Q: A phenylalanine lies beside a tyrosine on the strands of our target, the secretion system C-terminal sorting domain-containing protein from a Psychroflexus species. What makes a 69-residue minibinder better against this site?

The target sequence, possibly a single domain, is: MTQVDVSTTLSNTTITSNAVGAIYQWLDCNNGNSDIAGETNNTYTATTNGSYAVRVTQNGCTGTSDCVEISTLGLTTNSFSNEIKIYPNPTNNSFEISFKNNQKELKINIYSSLGQLIKTRIFDNTDRILMNLNQPSGIYFVECINDKGNKSISKLIKK

The starting binder is: SDENEARRRRLAEAMARNYREAADLHEKIMRALMDDDDEEAIKAFAQQLRIYRQNRRRQRRYQELLEEA

Modelled complex:
């Protein structure tokens, strides 16, 4: 079997097939690798978070890429993100995360600027959370995930 | 087996590429923070998280293949 280049490159929410001059078909890995209708360019820009692959055909040979996860859509501009407040920021240690509406289930992850998970907490039926950050002064990222899978990431400065 | 070893080698190579990309993303995060561009810092950080999560899955698969060898 002749090898087809099935490698891809991800930039932000756009996935690019590295095969040159091939026939492309983008696939939805979360729907049985079904064809995404009309997506036959060498790039695919996701409009929803999910997992995607590309089927590449060249010189009679066909191969399929690994699935690529897109999870960054809407992190700073979605309605969930716009309704979250973190105060005080900067914080000396304690801070509050407040939401415009009650959240049925909420997962909070706090990361260092290097991506190390510092703390994770799950809350039910609340619109307000009080947390502490007993960590060195610096910049941290707070990820909030609701029961619908909507995500928000905010910068938190620890004094 | 030779095929098991080849699969493990490909996983290790993919993980190494991702760690190099994560280092580049960290530099991008720090530059964005210095420029007070929180949106770009958050986007780059989210991409770094995706890469770390993908490598965590690859590391688990690598360990499974070792146990099968």

A: Structures and outcomes here all come from computed predictions, with no affinity measured. The binder's second helix lays I42 and F45 against that phenylalanine, target F141, and F45 also reaches the tyrosine, Y111. Each variant is made from the best design so far, called the reference, and compared with it.

Q: Does L33P+Q48N+R57L show enhanced predicted affinity over the starting reference?

A: No, diminished. Binder L33 rests against target I139; proline gives that up, makes a backbone hydrogen bond to target K155, and may strain the first helix. Leucine at 57 cannot keep the salt bridge to target E69, while position 48 stays marginal. Either loss could contribute.

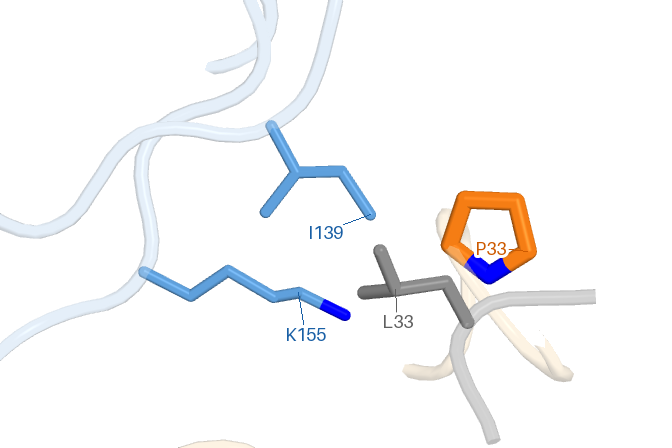
L33P near target I139 and K155, with the old side chain gray, the new one orange and target residues blue. Throughout, dashed lines are the polar contacts of just the one model drawn; only those that persist from model to model count as bonds in the text.

Q: Would swapping the reference for F45L+Q48M+L49F improve predicted binding?

A: No, a setback. Binder F45 spans target Y111, G115, F141 and I153, but the smaller leucine holds only F141. F49 meets target Y111 as leucine does, and M48 only brushes target L114. The lost reach at 45 is a plausible cause.

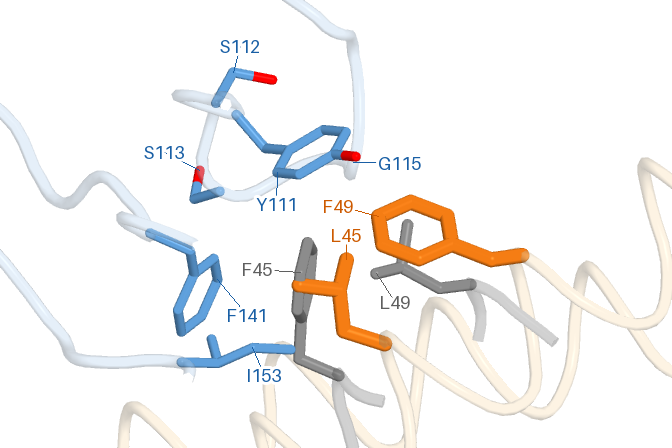
F45L and L49F with target Y111, G115, F141 and I153.

Q: Rank E39Q+A41L+F45M against the reference: which is predicted to bind more strongly?

A: The reference, by a wide margin. The variant has no reliable placement, so its contacts are unknown. It alters binder E39, which leans on target T76, enlarges A41 at the edge of target F141, and trades the broad ring at 45 for a flexible chain.

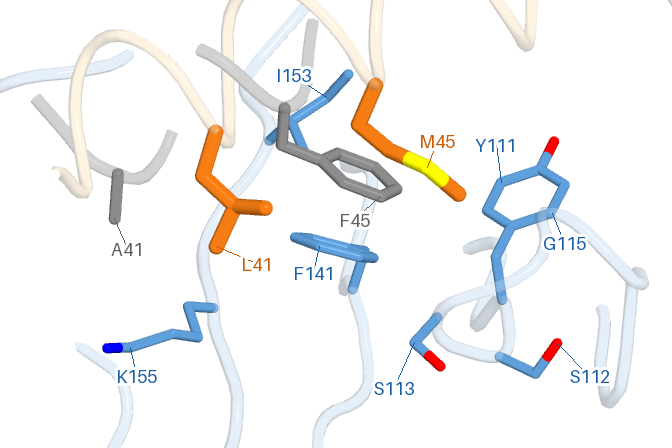
F45M and A41L with target Y111, F141 and I153.

Q: If A46L+Q48K+L49F were built, would we expect it to beat the reference?

A: Probably not; it is predicted to fall far short, with no dependable binding mode. In the reference, binder A46 sits against target T72 and L49 against target Y111. Enlarging both might crowd the helix off the surface, though K48 cannot be excluded.

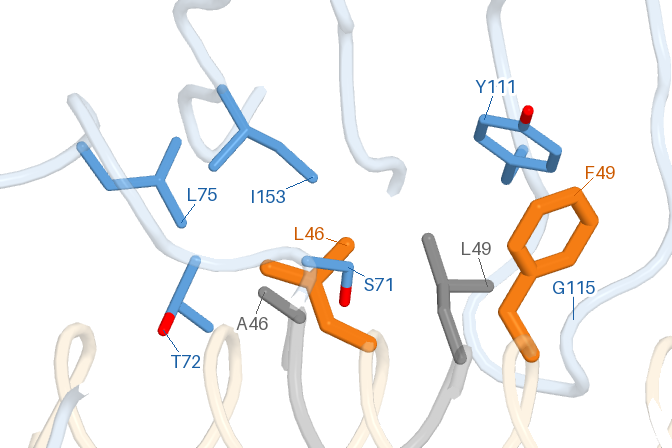
A46L and L49F with target T72, L75 and Y111.

Q: Is predicted affinity enhanced by A14Q?

A: No, comparable. Neither alanine nor glutamine at this first-helix position keeps a lasting contact with the target, so the starting design remains the reference.

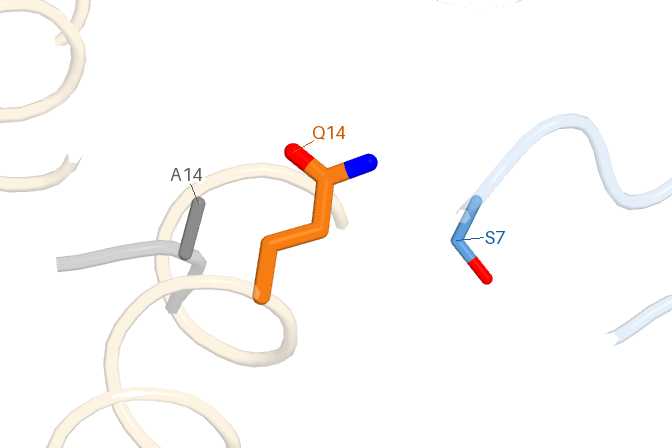
A14Q near target S7.

Q: Would moving to L33Y+D38E+E39A improve our hit?

A: No, it is a predicted setback. Binder Y33 extends beyond target I139 to K155 and I157, but E38 lacks the salt bridge that D38 makes with target K155, and A39 all but leaves target T76. The extra nonpolar contact apparently fails to make up for these losses.

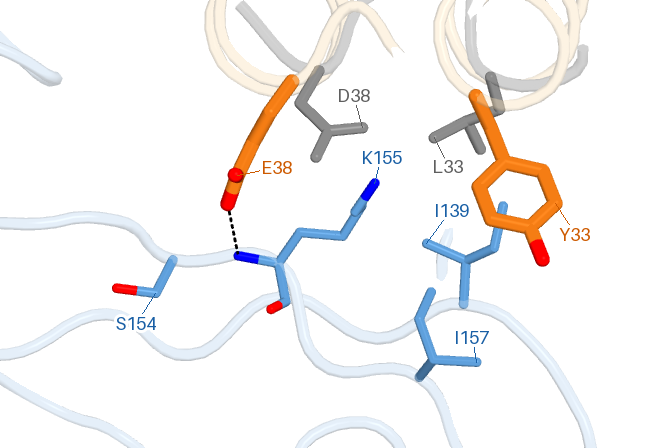
L33Y and D38E with target I139, K155 and I157.

Q: Which binds more strongly in the predictions, D38W+A41R+L49I or the reference?

A: The reference, by far; the variant finds no convincing position. Tryptophan removes the binder's negative charge beside target K155, arginine adds bulk and positive charge near target F141, and isoleucine reshapes the side chain facing target Y111. Their effects cannot be separated.

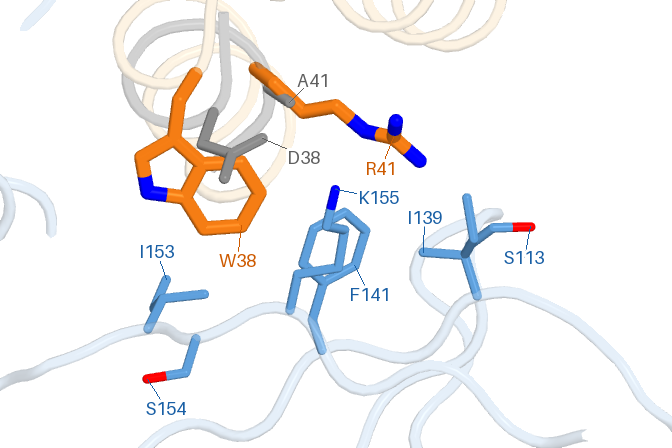
D38W and A41R with target F141, I153 and K155.

Q: Assuming I42V+A46T+L49F were made, would it outdo the reference?

A: Probably not; predicted binding is much weaker, and its placement is uncertain. Binder I42 nestles among target T76, F141, I153 and S154, and valine has less reach. Valine and threonine also favor helices less than alanine does, while F49 adds bulk by target Y111. Any of these could matter.

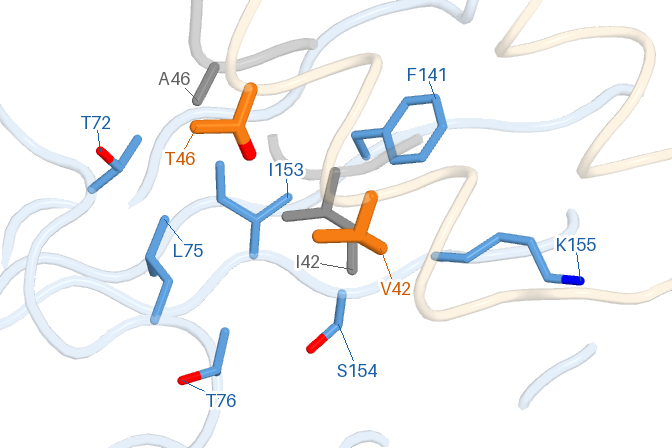
I42V and A46T with target T72, T76, F141 and I153.

Q: Does A41K alone enhance the modelled affinity?

A: No, it is greatly diminished, and this single change leaves no trustworthy complex. Binder A41 only grazes target F141, so lost contact hardly explains it. The position may need to stay small, either to let the helix approach closely or to preserve the binder's own packing.

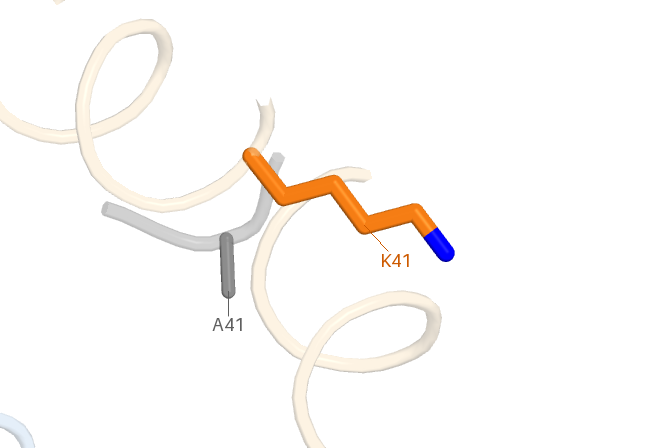
A41K, with no target residue close enough to be drawn.

Q: Would replacing the reference with E3Q+K43F+R50Q improve predicted binding?

A: Yes, an improvement, and all three changes carry forward. Binder R50 simply rests on target L10. Glutamine keeps that contact, adds T72, and hydrogen-bonds to the target backbone at N12 and S71 and to the S71 side chain. Its amide can both donate and accept, which suits an exposed loop. Binder F43 meets target L75, where lysine has no lasting partner, and position 3 stays free. Positions 43 and 50 are the likely contributors, though neither is isolated.

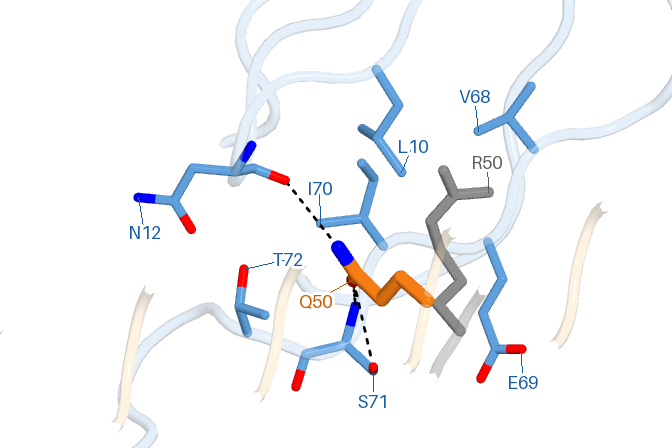
R50Q with target L10, N12, S71 and T72.

Q: How does R17L+I29V+L49F rank against this new reference?

A: The reference is predicted to bind far more strongly, and the variant cannot be placed with confidence. Binder R17 only skims target S7 and N18, whereas I29 lies on target F141 and L49 on Y111. Shortening one nonpolar contact while enlarging another may spoil the fit.

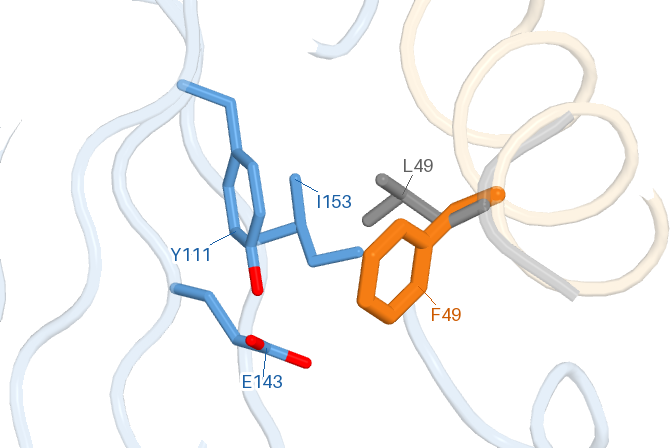
L49F with target Y111, E143 and I153.

Q: If A14Q were built on the current reference, would it bind better?

A: Probably not; they are predicted to be even. Binder Q14 now brushes target S7, apparently too lightly to matter, and the change is not kept.

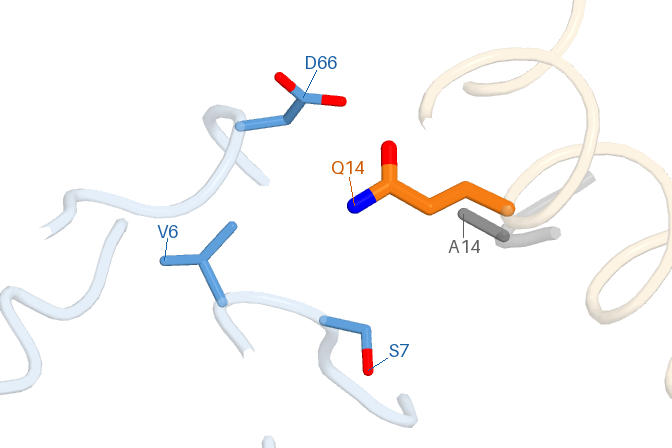
A14Q with target V6, S7 and D66.

Q: Does E21D+F45W+R57H show enhanced predicted affinity?

A: No, diminished. Binder W45 keeps the phenylalanine's partners and adds hydrogen bonds to the target backbone at S112 and S113, but binder I29 comes off target F141. D21 and H57 lose only faint contacts. The larger ring may disturb neighboring packing, although it is not tested alone.

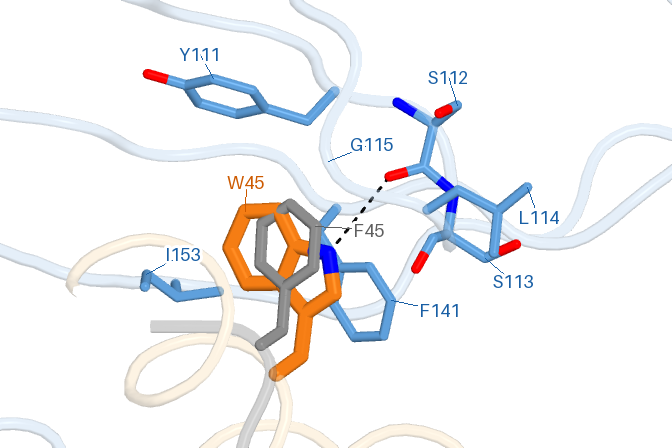
F45W with target Y111, S112, S113 and F141.

Q: Would a swap to R10E+Q50P+I51V improve our hit?

A: No, the prediction is a setback. Proline at binder position 50 touches target E69 but gives up the hydrogen bonds to target N12 and S71 and the packing against L10 and T72. It also fits poorly within a helix. Binder positions 10 and 51 have little or no target contact, so Q50P is the likeliest cause.

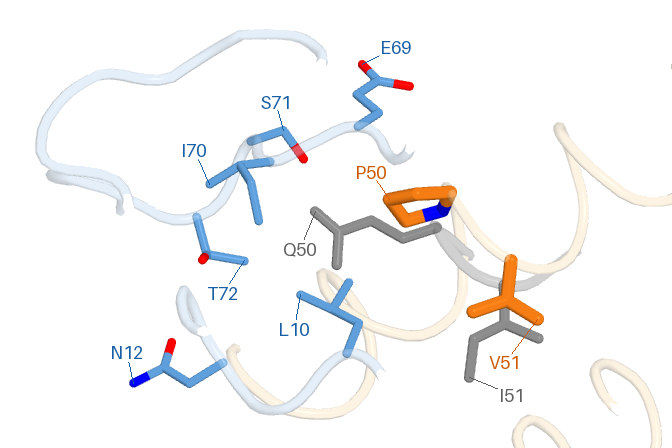
Q50P and I51V with target L10, N12, E69 and S71.

Q: Rank L33Q+R53Q+R57E against the reference: which is predicted to be stronger?

A: Neither; they look equivalent, so the reference stays. Binder Q33 still lies on target I139 and adds a hydrogen bond to K155. Q53 gives up arginine's hydrogen bond to target Y111 and salt bridge to E143, but also removes a positive charge near K151. E57 has no lasting partner. Gains and losses may cancel.

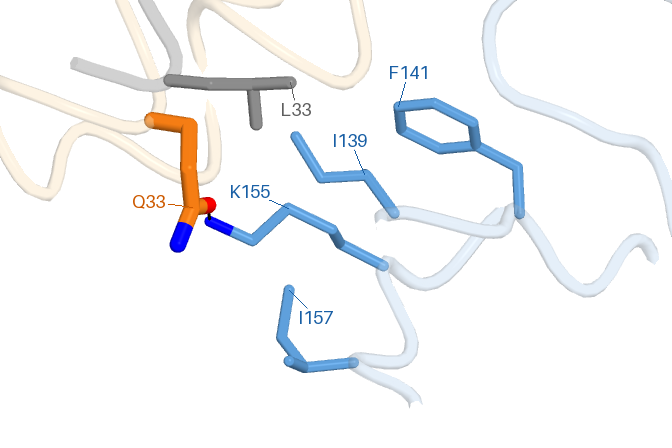
L33Q with target I139, F141 and K155.

Q: Were R17Q+D38S+A41R built, would it beat the reference?

A: Probably not; it is predicted to fall far short, without a credible binding mode. Binder S38 cannot form a salt bridge with target K155, and position 17 is peripheral. Given the result for A41K, another long, charged side chain at 41 might be enough by itself.

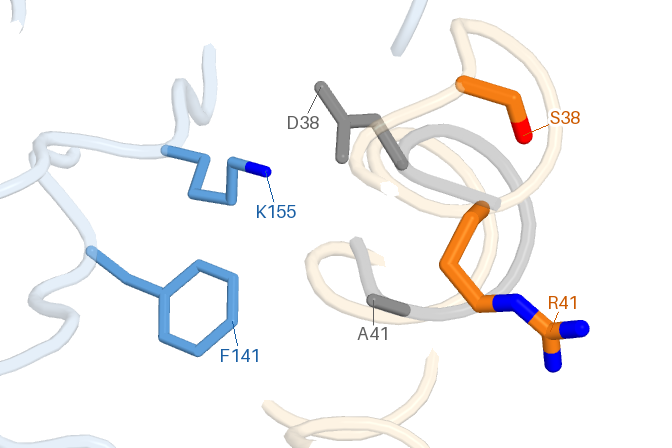
D38S and A41R near target F141 and K155, with the variant laid onto the earlier design's pose.

Q: Does Y52L enhance predicted affinity?

A: Yes, enhanced, and it becomes the reference. Binder Y52 only grazes target L114, and leucine touches L114 and G115 just as lightly, so its own contacts explain little. Elsewhere, binder H26 settles against target S113 and binder Q48 against L114. The smaller side chain may let both helices sit closer to this loop.

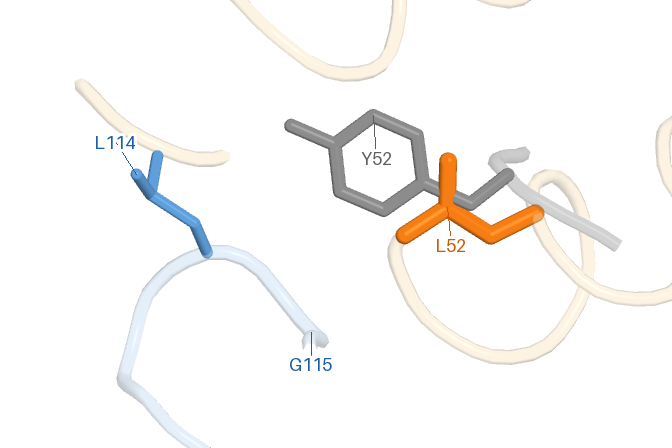
Y52L with target L114 and G115.

Q: Would exchanging the reference for A41P+I42V+Q54F improve predicted binding?

A: No, a large setback, with no reliable placement. Proline probably distorts the binder's second helix beside target F141, and valine shortens the side chain resting on target F141, I153 and S154. Phenylalanine also cannot make the hydrogen bond from binder Q54 to the backbone of target C67.

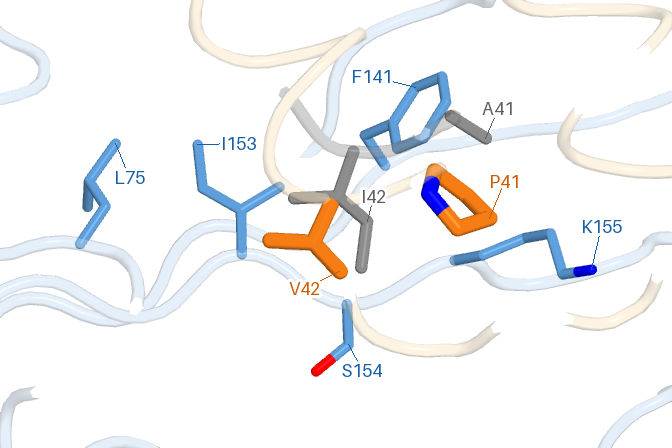
I42V and A41P with target F141, I153 and S154.

Q: Which is predicted to bind more strongly, R53K+R57S+R58Y or the reference?

A: The variant appears stronger, and its changes are kept. Binder K53 trades arginine's bonds to target Y111 and E143 for a salt bridge with E69, though it remains near the positive K151. S57 hydrogen-bonds to target D66, replacing an arginine that only skims C67. Y58 gives up a salt bridge to D66 and bonds to the backbone of target T8, as binder Q54 now does too. The rearranged polar network may fit better, but no single change can be credited.

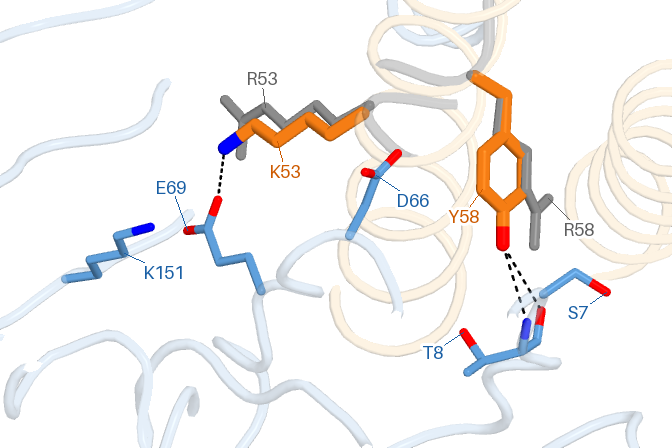
R53K and R58Y with target T8, D66, E69 and K151, the old binder laid onto the new pose.

Q: Which design is best overall?

A: That last variant, which carries E3Q+K43F+R50Q+Y52L+R53K+R57S+R58Y. It is predicted to bind far better than the start, with a confidently modelled interface.

Its sequence is: SDQNEARRRRLAEAMARNYREAADLHEKIMRALMDDDDEEAIFAFAQQLQILKQNRSYQRRYQELLEEA

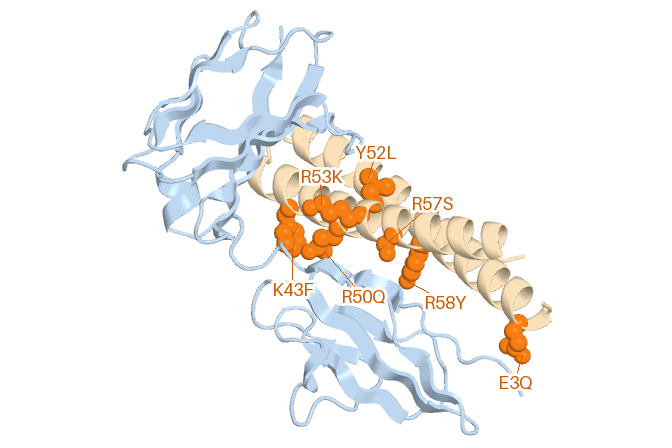
The whole final complex, with the target pale blue, the binder pale orange and side chains that differ from the start as orange spheres.

Q: So what does this target want from a binder?

A: The predictions favor a close-fitting nonpolar center on target Y111, F141 and I153, supplied by binder I29, I42, F45 and L49. Every variant that resizes or reshapes these fares worse, though always with other changes present. At one edge, binder L33 covers target I139, and the short acid D38 pairs with target K155. Near the target's L114 loop, leucine is favored over tyrosine at binder position 52.

Further along the second helix, they favor well-placed polar groups: binder Q50 for the target backbone at N12, S71 and T72, K53 for target E69, S57 for target D66, and Q54 and Y58 for target T8. Binder F43 accompanies the gain at 50 and ends up against target N12.

They favor keeping alanine at binder position 41, where lysine alone is very damaging, and argue more tentatively against proline within the helices, extra bulk at 46 or 49, and losing the salt bridge at 38. Extra contacts offer little if the surrounding fit suffers.